The target was a DUF306 domain-containing protein from Actinomycetes.

Target sequence: MSACAAPQAGAAGTWGTDAQGKPQLVLADDGGLTGTDGCNRLVGSWELKDGTVQFGQVASTMMFCDGVDTWLSGLSTGRVDGSTLHILDVDGHEIGTLARS

Starting nanobody (each chain is numbered sequentially): QVQLQESGGGLVQAGGSLRLSCAASGYTSGIVKMGWYRQAPGKEREFVAAINTNGNTEYADSVKGRFTISRDNAKNTVYLQMNSLKPEDTAVYYCAADKVRPYKSYTYWGQGTQVTVSS

Folding the sequences together gives this model.
């Protein structure tokens, strides 16, 4: 059983599109995170606390890809709203959204 | 806009050392990583090293153990300490910075600084 009750749509699952140059996160049931900001691969962890997705230490490859919007690399926390995951930076400002896929 | 200014390049004998600096100025809020690429004549630009605001680093295999990237937390300045230099390290070294804004990101490049390693 989950230790923390989330809204019906919980945070586990795949967010974003599996397409070249597009951001995607996979939030595994075991708390693992993998994904891409469209340029670099992301690996880390996540947990749901008080309705907020807390991203753990997220490591990434460090390529620079002109022409790719890599805003997801700034992720710090997230908020699930139905089928939309809102991604926030360290200052709590929204930097983008990902649709559940 | 973000401007990147490299410094510290020059001529050095094989086995020597150089320290490159790259200072970011202008609207620097939102820079999430900075790094270095290099380009030798007739070759494609290649990754050298990068560091992000969390302190994570990555190095090209060809420079691991010889080059160290570091960051001055207060100044949006990165340094590349290059030790045990080899003639194949000869290149123009370019600083790069990635900046994130809501829903967008931007990559900025410096003008480059020449590093020449003589045998």
């Amino acid at each position: 059983m989950s230790a923390c009750a989330a809204p019906q749509a919980g945070a586990a699952g795949t967010w974003g599109t599996d397409a070249q140059g597009k951001p995607q996160l996979v939030l595994a049931d075991d708390g693992g995170l993998t994904g891409t900001d469209g340029c670099n691969r992301l690996v880390g962890s996540w947990e749901l606390k008080d309705g907020t997705v807390q991203f753990g230490q997220v490591a990434s490859t460090m390529m620079f890809c002109d022409g790719v919007d890599t805003w997801l690399s700034g992720l710090s926390t997230g908020r699930v709203d139905g089928s939309t995951l809102h991604i926030l930076d360290v200052d709590g400002h929204e930097i983008g959204t990902l649709a559940r896929s | 806009q973000v401007q990147l200014q490299e410094s510290g390049g020059g001529l050095v004998q094989a086995g020597g050392s150089l320290r490159l600096s790259c200072a970011a100025s202008g609207y620097t809020s939102g820079i999430v990583k900075m790094g270095w690429y290099r380009q030798a004549p007739g070759k494609e630009r290649e990754f050298v090293a990068a560091i992000n605001t969390n302190g994570n680093t990555e190095y090209a295999d060809s420079v691991k153990g010889r080059f160290t990237i570091s960051r001055d937390n207060a100044k949006n300045t990165v340094y590349l300490q290059m030790n045990s230099l080899k003639p194949e390290d000869t290149a123009v070294y370019y600083c790069a910075a990635d900046k994130v804004r809501p829903y967008k990101s931007y990559t900025y490049w410096g003008q480059g600084t020449q590093v020449t390693v003589s045998s």

Nothing here was measured in an experiment: the structures and the effects on binding were all predicted by computation.

## Variant 1: Y103G

The replacement Y103G, in the binder's CDR3, gave a far lower predicted affinity than the starting design. Tyr103 had hydrogen-bonded to target Glu94, rested against Gly96 and made a backbone-to-backbone hydrogen bond with Ile95. With glycine, the binder could not be placed reliably. Removing the side chain and making the loop more flexible may together have undermined that backbone pairing.

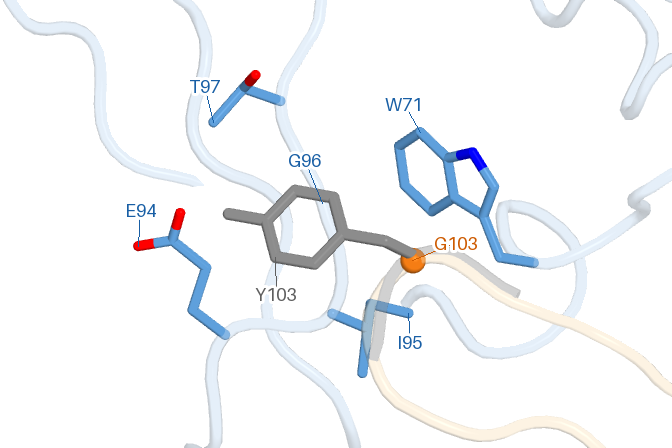
Y103G near target Glu94, Ile95 and Gly96, with the old side chain in gray, the new residue in orange and target residues in blue. Each close-up shows one of several predicted models, with close polar atoms joined by dashes; some don't hold up in repeat predictions, and the text doesn't count them.

## Variant 2: S105D

S105D, also in CDR3, was far inferior to the start by the score. Ser105 had nestled against target Thr70 and formed hydrogen bonds along Val68, Asp69 and Thr70. The variant had no dependable binding pose, perhaps because aspartate was too large for this niche and brought negative charge close to target Asp69.

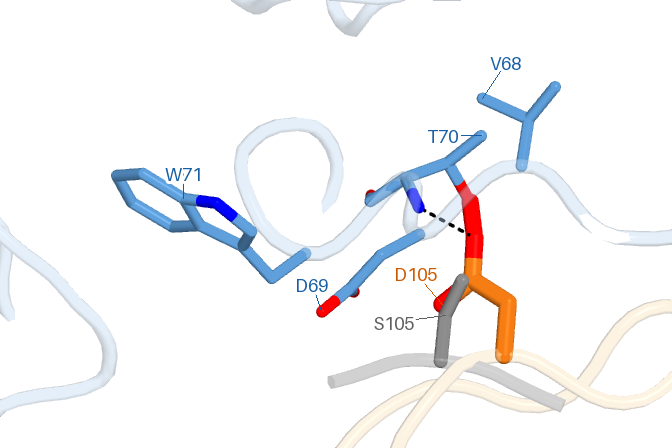
S105D beside target Val68, Asp69, Thr70 and Trp71.

## Variant 3: A97L

With A97L in CDR3, predicted affinity was essentially unchanged, and the starting design was retained. Alanine and leucine alike only grazed target Phe64. Binder Trp109 came to lie against that ring, but the extra contact brought no evident benefit.

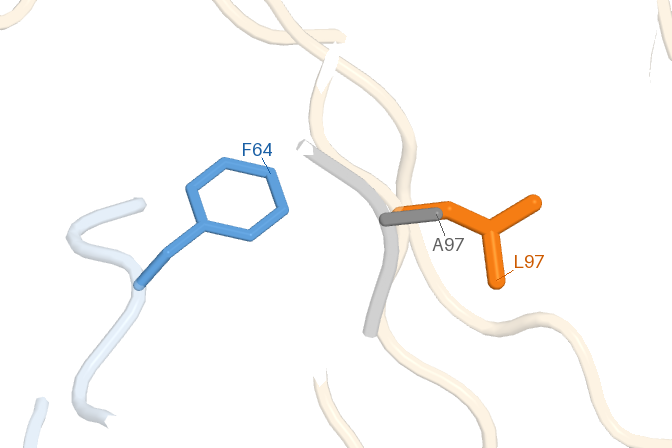
A97L and target Phe64.

## Variant 4: A96Y and S105N

Combining the CDR3 replacements A96Y and S105N lowered predicted affinity sharply. Binder Ala96 had sat against target Phe64, while Ser105 had bonded to the target's Val68 to Thr70 loop. No trustworthy complex emerged. Both new side chains were larger, so crowding at either site was plausible.

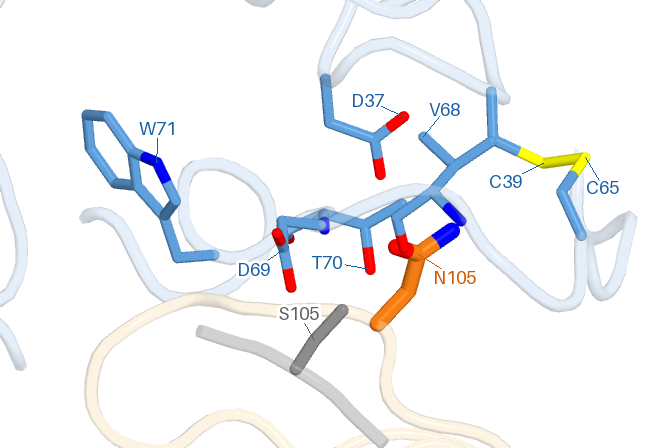
S105N near target Val68, Asp69 and Thr70, with the variant laid onto the earlier design's pose.

## Variant 5: T107I

Predicted affinity was higher with T107I, which became the best design so far. Threonine at this CDR3 position had touched target Phe64; isoleucine kept that contact and reached Cys65 too. It preserved threonine's branched shape while exchanging the hydroxyl for hydrocarbon, which probably suited this nonpolar patch. Elsewhere, binder Asp98 gained a hydrogen bond to target Thr70, and binder Glu58 lost contact with target Thr61.

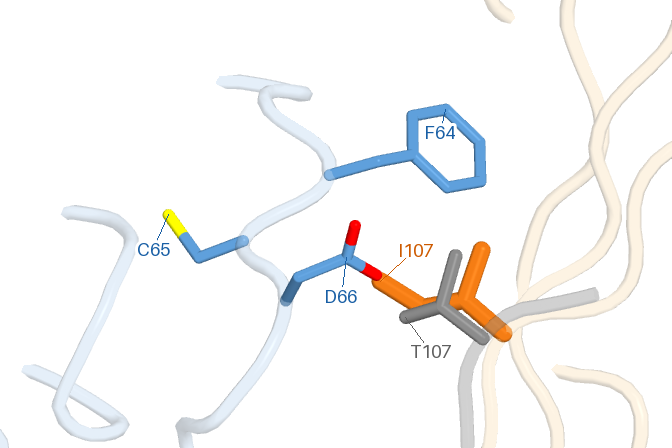
T107I beside target Phe64, Cys65 and Asp66.

## Variant 6: D98G and I107L

The CDR3 pair D98G and I107L was far inferior by the score to the T107I design. Glycine gave up Asp98's hydrogen bond to target Thr70 and most of its contact with Phe64. Leucine still met target Phe64, but lay against Asp66 instead of Cys65. Poorer enclosure of the ring may have mattered, although neither replacement was tested alone.

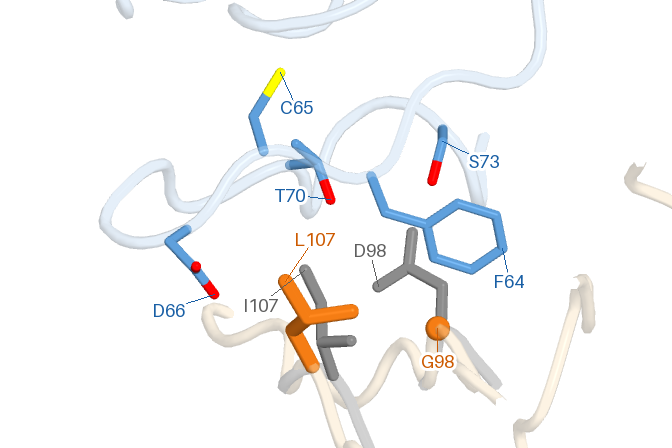
D98G and I107L with target Phe64, Cys65, Asp66 and Thr70.

## Variant 7: N56L and P102Y

N56L in CDR2 and P102Y in CDR3 together raised predicted affinity, and both were carried forward. Neither original residue had more than brushed the target. Leu56 now lay against target Ala59, Ser60 and Met62, and Tyr102 covered target Glu94, Ile95 and Gly96. Binder Tyr103 exchanged its hydrogen bond to target Glu94 for bonds to Thr97 and contact with Trp71. Burying more surface probably helped, but the credit could not be divided between the replacements.

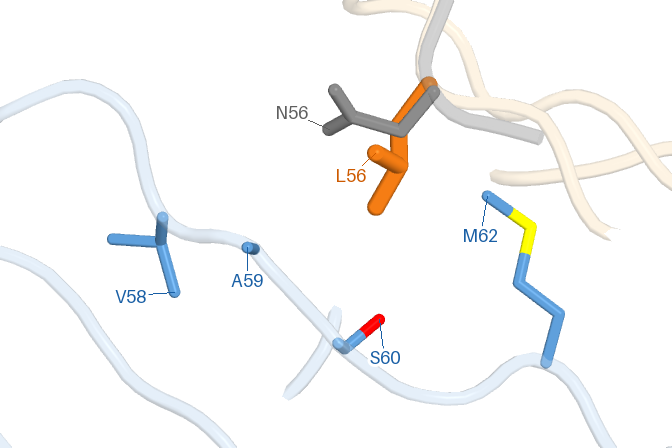
N56L alongside target Val58, Ala59, Ser60 and Met62.

## Variant 8: K33R

K33R, in CDR1, left predicted affinity far below that of the best design so far. Lys33 had lain against target Met62 and Phe64 and hydrogen-bonded to the Met63 backbone. Arginine kept the packing but traded that bond for a salt bridge with target Asp37 and a hydrogen bond to Ser73. The position of lysine's amino group apparently mattered more than positive charge alone.

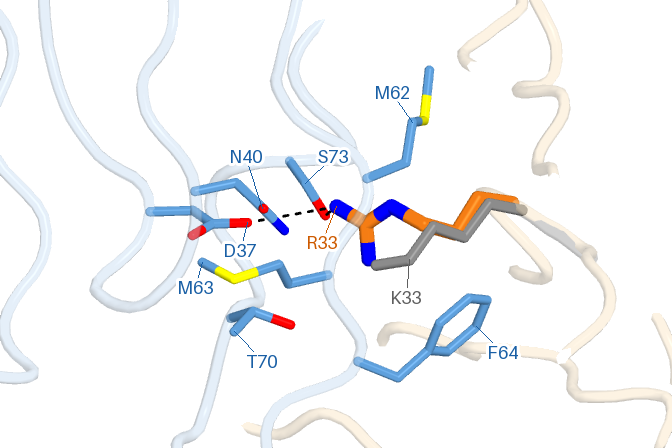
K33R among target Asp37, Met62, Met63, Phe64 and Ser73.

## Variant 9: V100L

By the score, the CDR3 replacement V100L was greatly inferior. Valine had fitted against target Trp71 and Ile95, whereas leucine merely skimmed Thr70. Binder Leu56 and Tyr102 also lost contacts, despite gains elsewhere around target Met63 and Phe64. The longer, differently branched side chain probably did not fit valine's space.

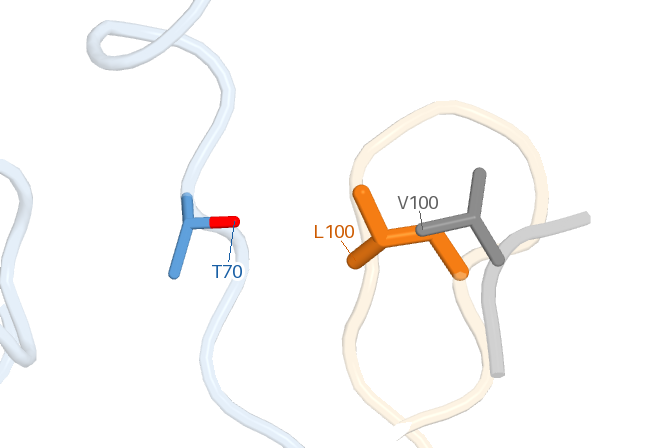
V100L near target Thr70, with the old binder laid onto the new pose.

## Variant 10: G35L

A large fall in predicted affinity followed G35L in CDR1. Gly35 had been just within reach of target Phe64, yet leucine made no consistent target contact. Binder Lys33 and Tyr37 lost their hydrogen bonds to the backbone of target Met63 and Phe64, respectively, suggesting that the added bulk disturbed its neighbors.

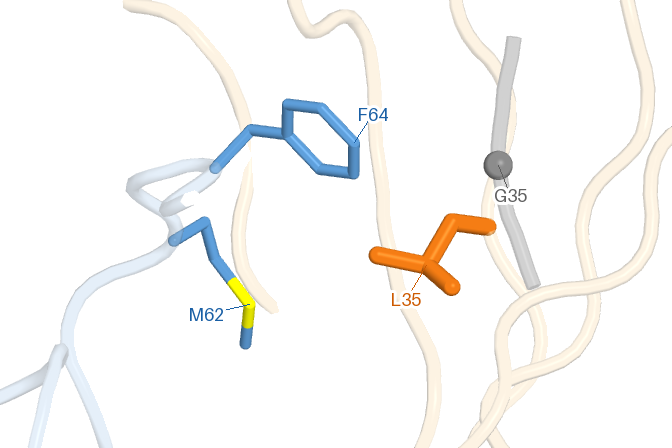
G35L with target Met62 and Phe64.

## Variant 11: K104N

K104N in CDR3 produced a much lower predicted affinity. Lysine's salt bridge with target Asp69 gave way to faint contacts with Asp69 and Trp71. Binder Tyr102 also came away from target Ile95 and Gly96, and binder Tyr103 from target Trp71. The cost may therefore have come from rearranging the loop as well as from losing the charge.

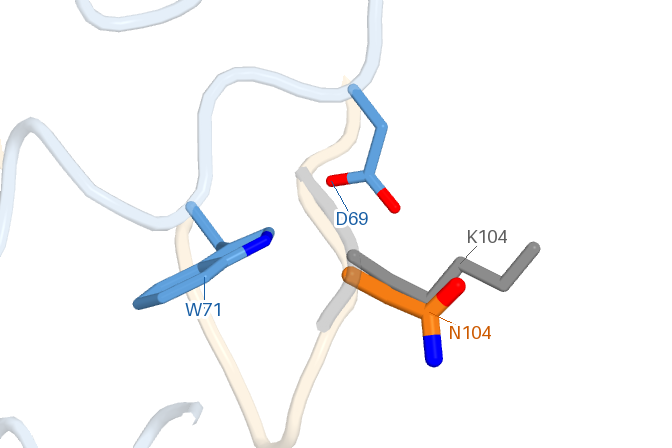
K104N beside target Asp69 and Trp71.

## Variant 12: D98I and I107Y

The variant carrying D98I and I107Y in CDR3 was far inferior by the score. The binder shifted: residue 98 left target Phe64 and Thr70 for Met62, while Tyr107 kept contact with target Phe64, lost Cys65 and hydrogen-bonded to Met63 and Thr70. Binder Lys33 and Tyr37 again lost their original bonds to the target backbone. The bulky tyrosine may have forced the move, though isoleucine could have contributed.

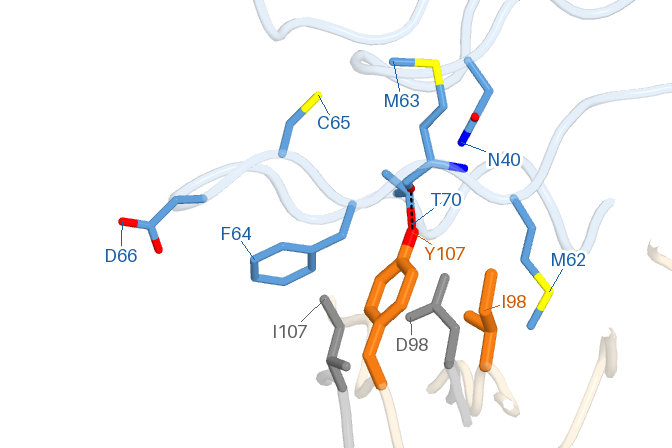
D98I and I107Y around target Met62, Met63, Phe64 and Thr70.

## Variant 13: Y103E and S105F

Predicted affinity dropped steeply with Y103E and S105F in CDR3. Tyr103 had engaged target Trp71 and Ile95 to Thr97, and Ser105 had held the target's Val68 to Thr70 loop. The variant's placement was too uncertain to assign contacts. Phenylalanine could not supply serine's side-chain hydrogen bonds, and glutamate may have been repelled by target Glu94.

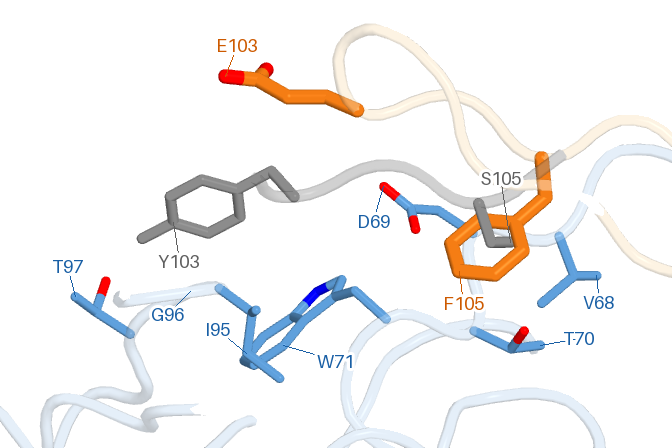
Y103E and S105F with target Asp69, Thr70, Trp71, Ile95 and Thr97.

## Variant 14: D98L and Y106T

D98L with Y106T, both in CDR3, was superior by the score and became the best design so far. Leu98 kept contact with target Phe64 but lacked aspartate's hydrogen bond to Thr70. Neither tyrosine nor threonine at binder position 106 touched the target consistently. Binder Tyr102 withdrew from target Glu94 to Gly96, while binder Tyr103 regained its bond to Glu94. A nonpolar neighbor may have suited Phe64 better than a carboxylate, but an indirect effect of Y106T remained possible.

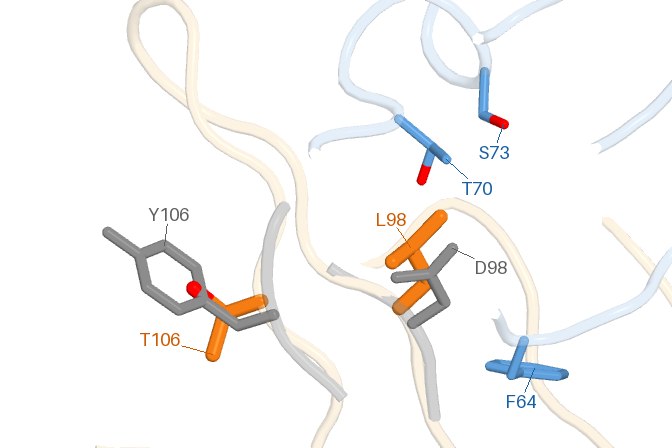
D98L and Y106T with target Phe64, Thr70 and Ser73.

## Variant 15: A50F and K104N

Pairing A50F in CDR2 with K104N in CDR3 made predicted affinity far lower. Phe50 touched target Met62, as alanine had. Lys104 had by now only marginal contact with target Asp69 and Trp71, and Asn104 bonded to Asp69 through its own backbone. Binder Lys33 and Tyr37 lost their bonds to target Met63 and Phe64. Crowding by phenylalanine was plausible, but K104N had already been harmful alone.

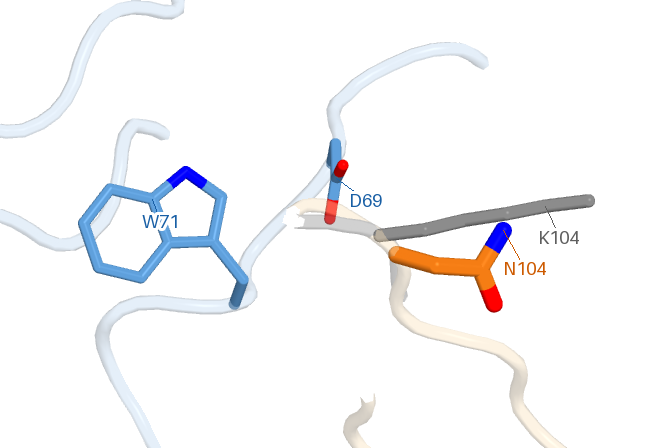
K104N near target Asp69 and Trp71.

## Variant 16: Y103D and K104A

Y103D and K104A together left predicted affinity about level, and neither CDR3 replacement was kept. Asp103 preserved the backbone pairing with target Ile95 and hydrogen-bonded to Trp71 instead of Glu94. Ala104, like lysine, scarcely reached the target. Binder Tyr102 returned to target Glu94 to Gly96, perhaps compensating for the missing ring. In this setting, neither Tyr103 nor Lys104 was indispensable to the binder.

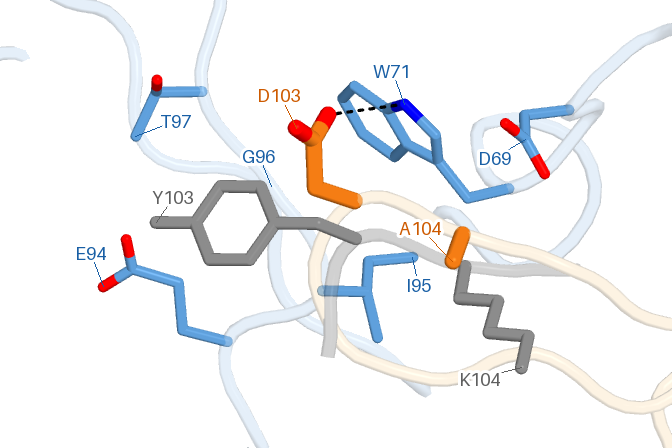
Y103D and K104A with target Asp69, Trp71, Glu94 and Ile95.

## Variant 17: R101G

By the score, R101G in CDR3 was comparable to the best design so far, and it was not adopted. Arginine had only brushed target His93, and glycine was similarly peripheral to Trp71 and Ile95. Binder Tyr102 and Tyr103 redistributed their contacts with little net effect.

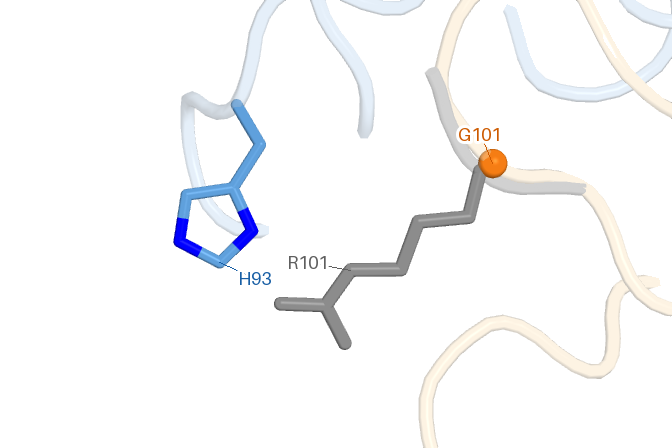
R101G and target His93.

## Variant 18: K33S

Predicted affinity was much lower after K33S in CDR1. Lysine had bonded to the backbone of target Met63 and leaned on Phe64; serine, presumably too short, made no lasting contact. Binder Glu58 also lost its bond to the target's Met62 backbone. Together with K33R, this suggested a need for lysine's particular reach.

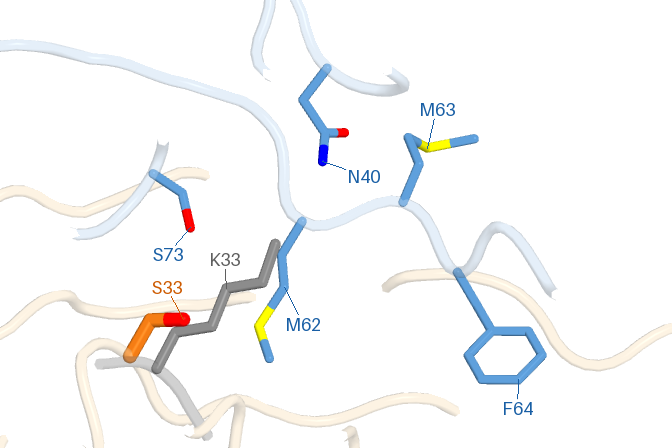
K33S near target Met62, Met63 and Phe64.

## Variant 19: I51V and L56T

The CDR2 replacements I51V and L56T gave a variant far inferior by the score. Val51 lost isoleucine's glancing contact with target Met62. Thr56 still touched Met62 but no longer covered target Ala59 and Ser60. That pointed to a useful role for binder Leu56, without excluding a structural cost from I51V.

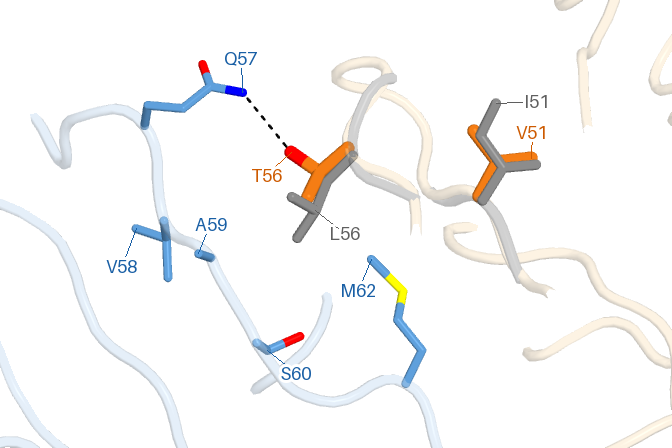
I51V and L56T with target Ala59, Ser60 and Met62.

## The resulting design

The best design overall was variant 14, carrying N56L, D98L, P102Y, Y106T and T107I. Its predicted affinity was far higher than the starting nanobody's, and its interface was modelled with confidence.

Final sequence: QVQLQESGGGLVQAGGSLRLSCAASGYTSGIVKMGWYRQAPGKEREFVAAINTNGLTEYADSVKGRFTISRDNAKNTVYLQMNSLKPEDTAVYYCAALKVRYYKSTIYWGQGTQVTVSS

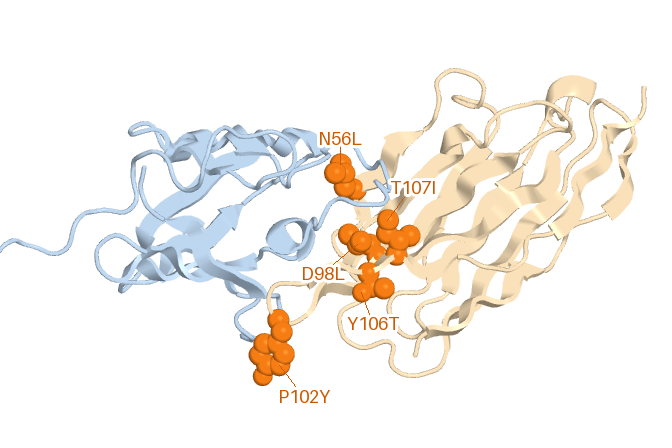
The whole final complex, with the target pale blue, the binder pale orange and side chains that differ from the start as orange spheres.

The predictions favored a close nonpolar fit around target Met62 and Phe64. Binder Phe47, Ala50, Asn52, Leu56 and Glu58 surrounded the methionine, while Lys33, Tyr37, Ala96, Leu98 and Ile107 enclosed the ring. Every improvement included a medium-sized aliphatic side chain at binder position 56, 98 or 107, although only T107I was tested alone.

They also favored hydrogen bonds to the target backbone: from binder Lys33, Tyr37 and Glu58 to target Met62 through Phe64, from the small, polar binder Ser105 to the loop around target Thr70, and from the backbone of binder residue 103 to target Ile95. A compact valine was preferred at binder position 100, against target Trp71 and Ile95.

Binder positions 97 and 101 tolerated the replacements tried. The predictions argued against enlarging binder Gly35, Val100 or Ser105, replacing Lys33, or placing glycine at 103 or asparagine at 104. Aromatic side chains at 50, 96 and 107 were also disfavored, though only in paired replacements. Added bulk was best placed where it covered more of the target while leaving the backbone hydrogen bonds intact.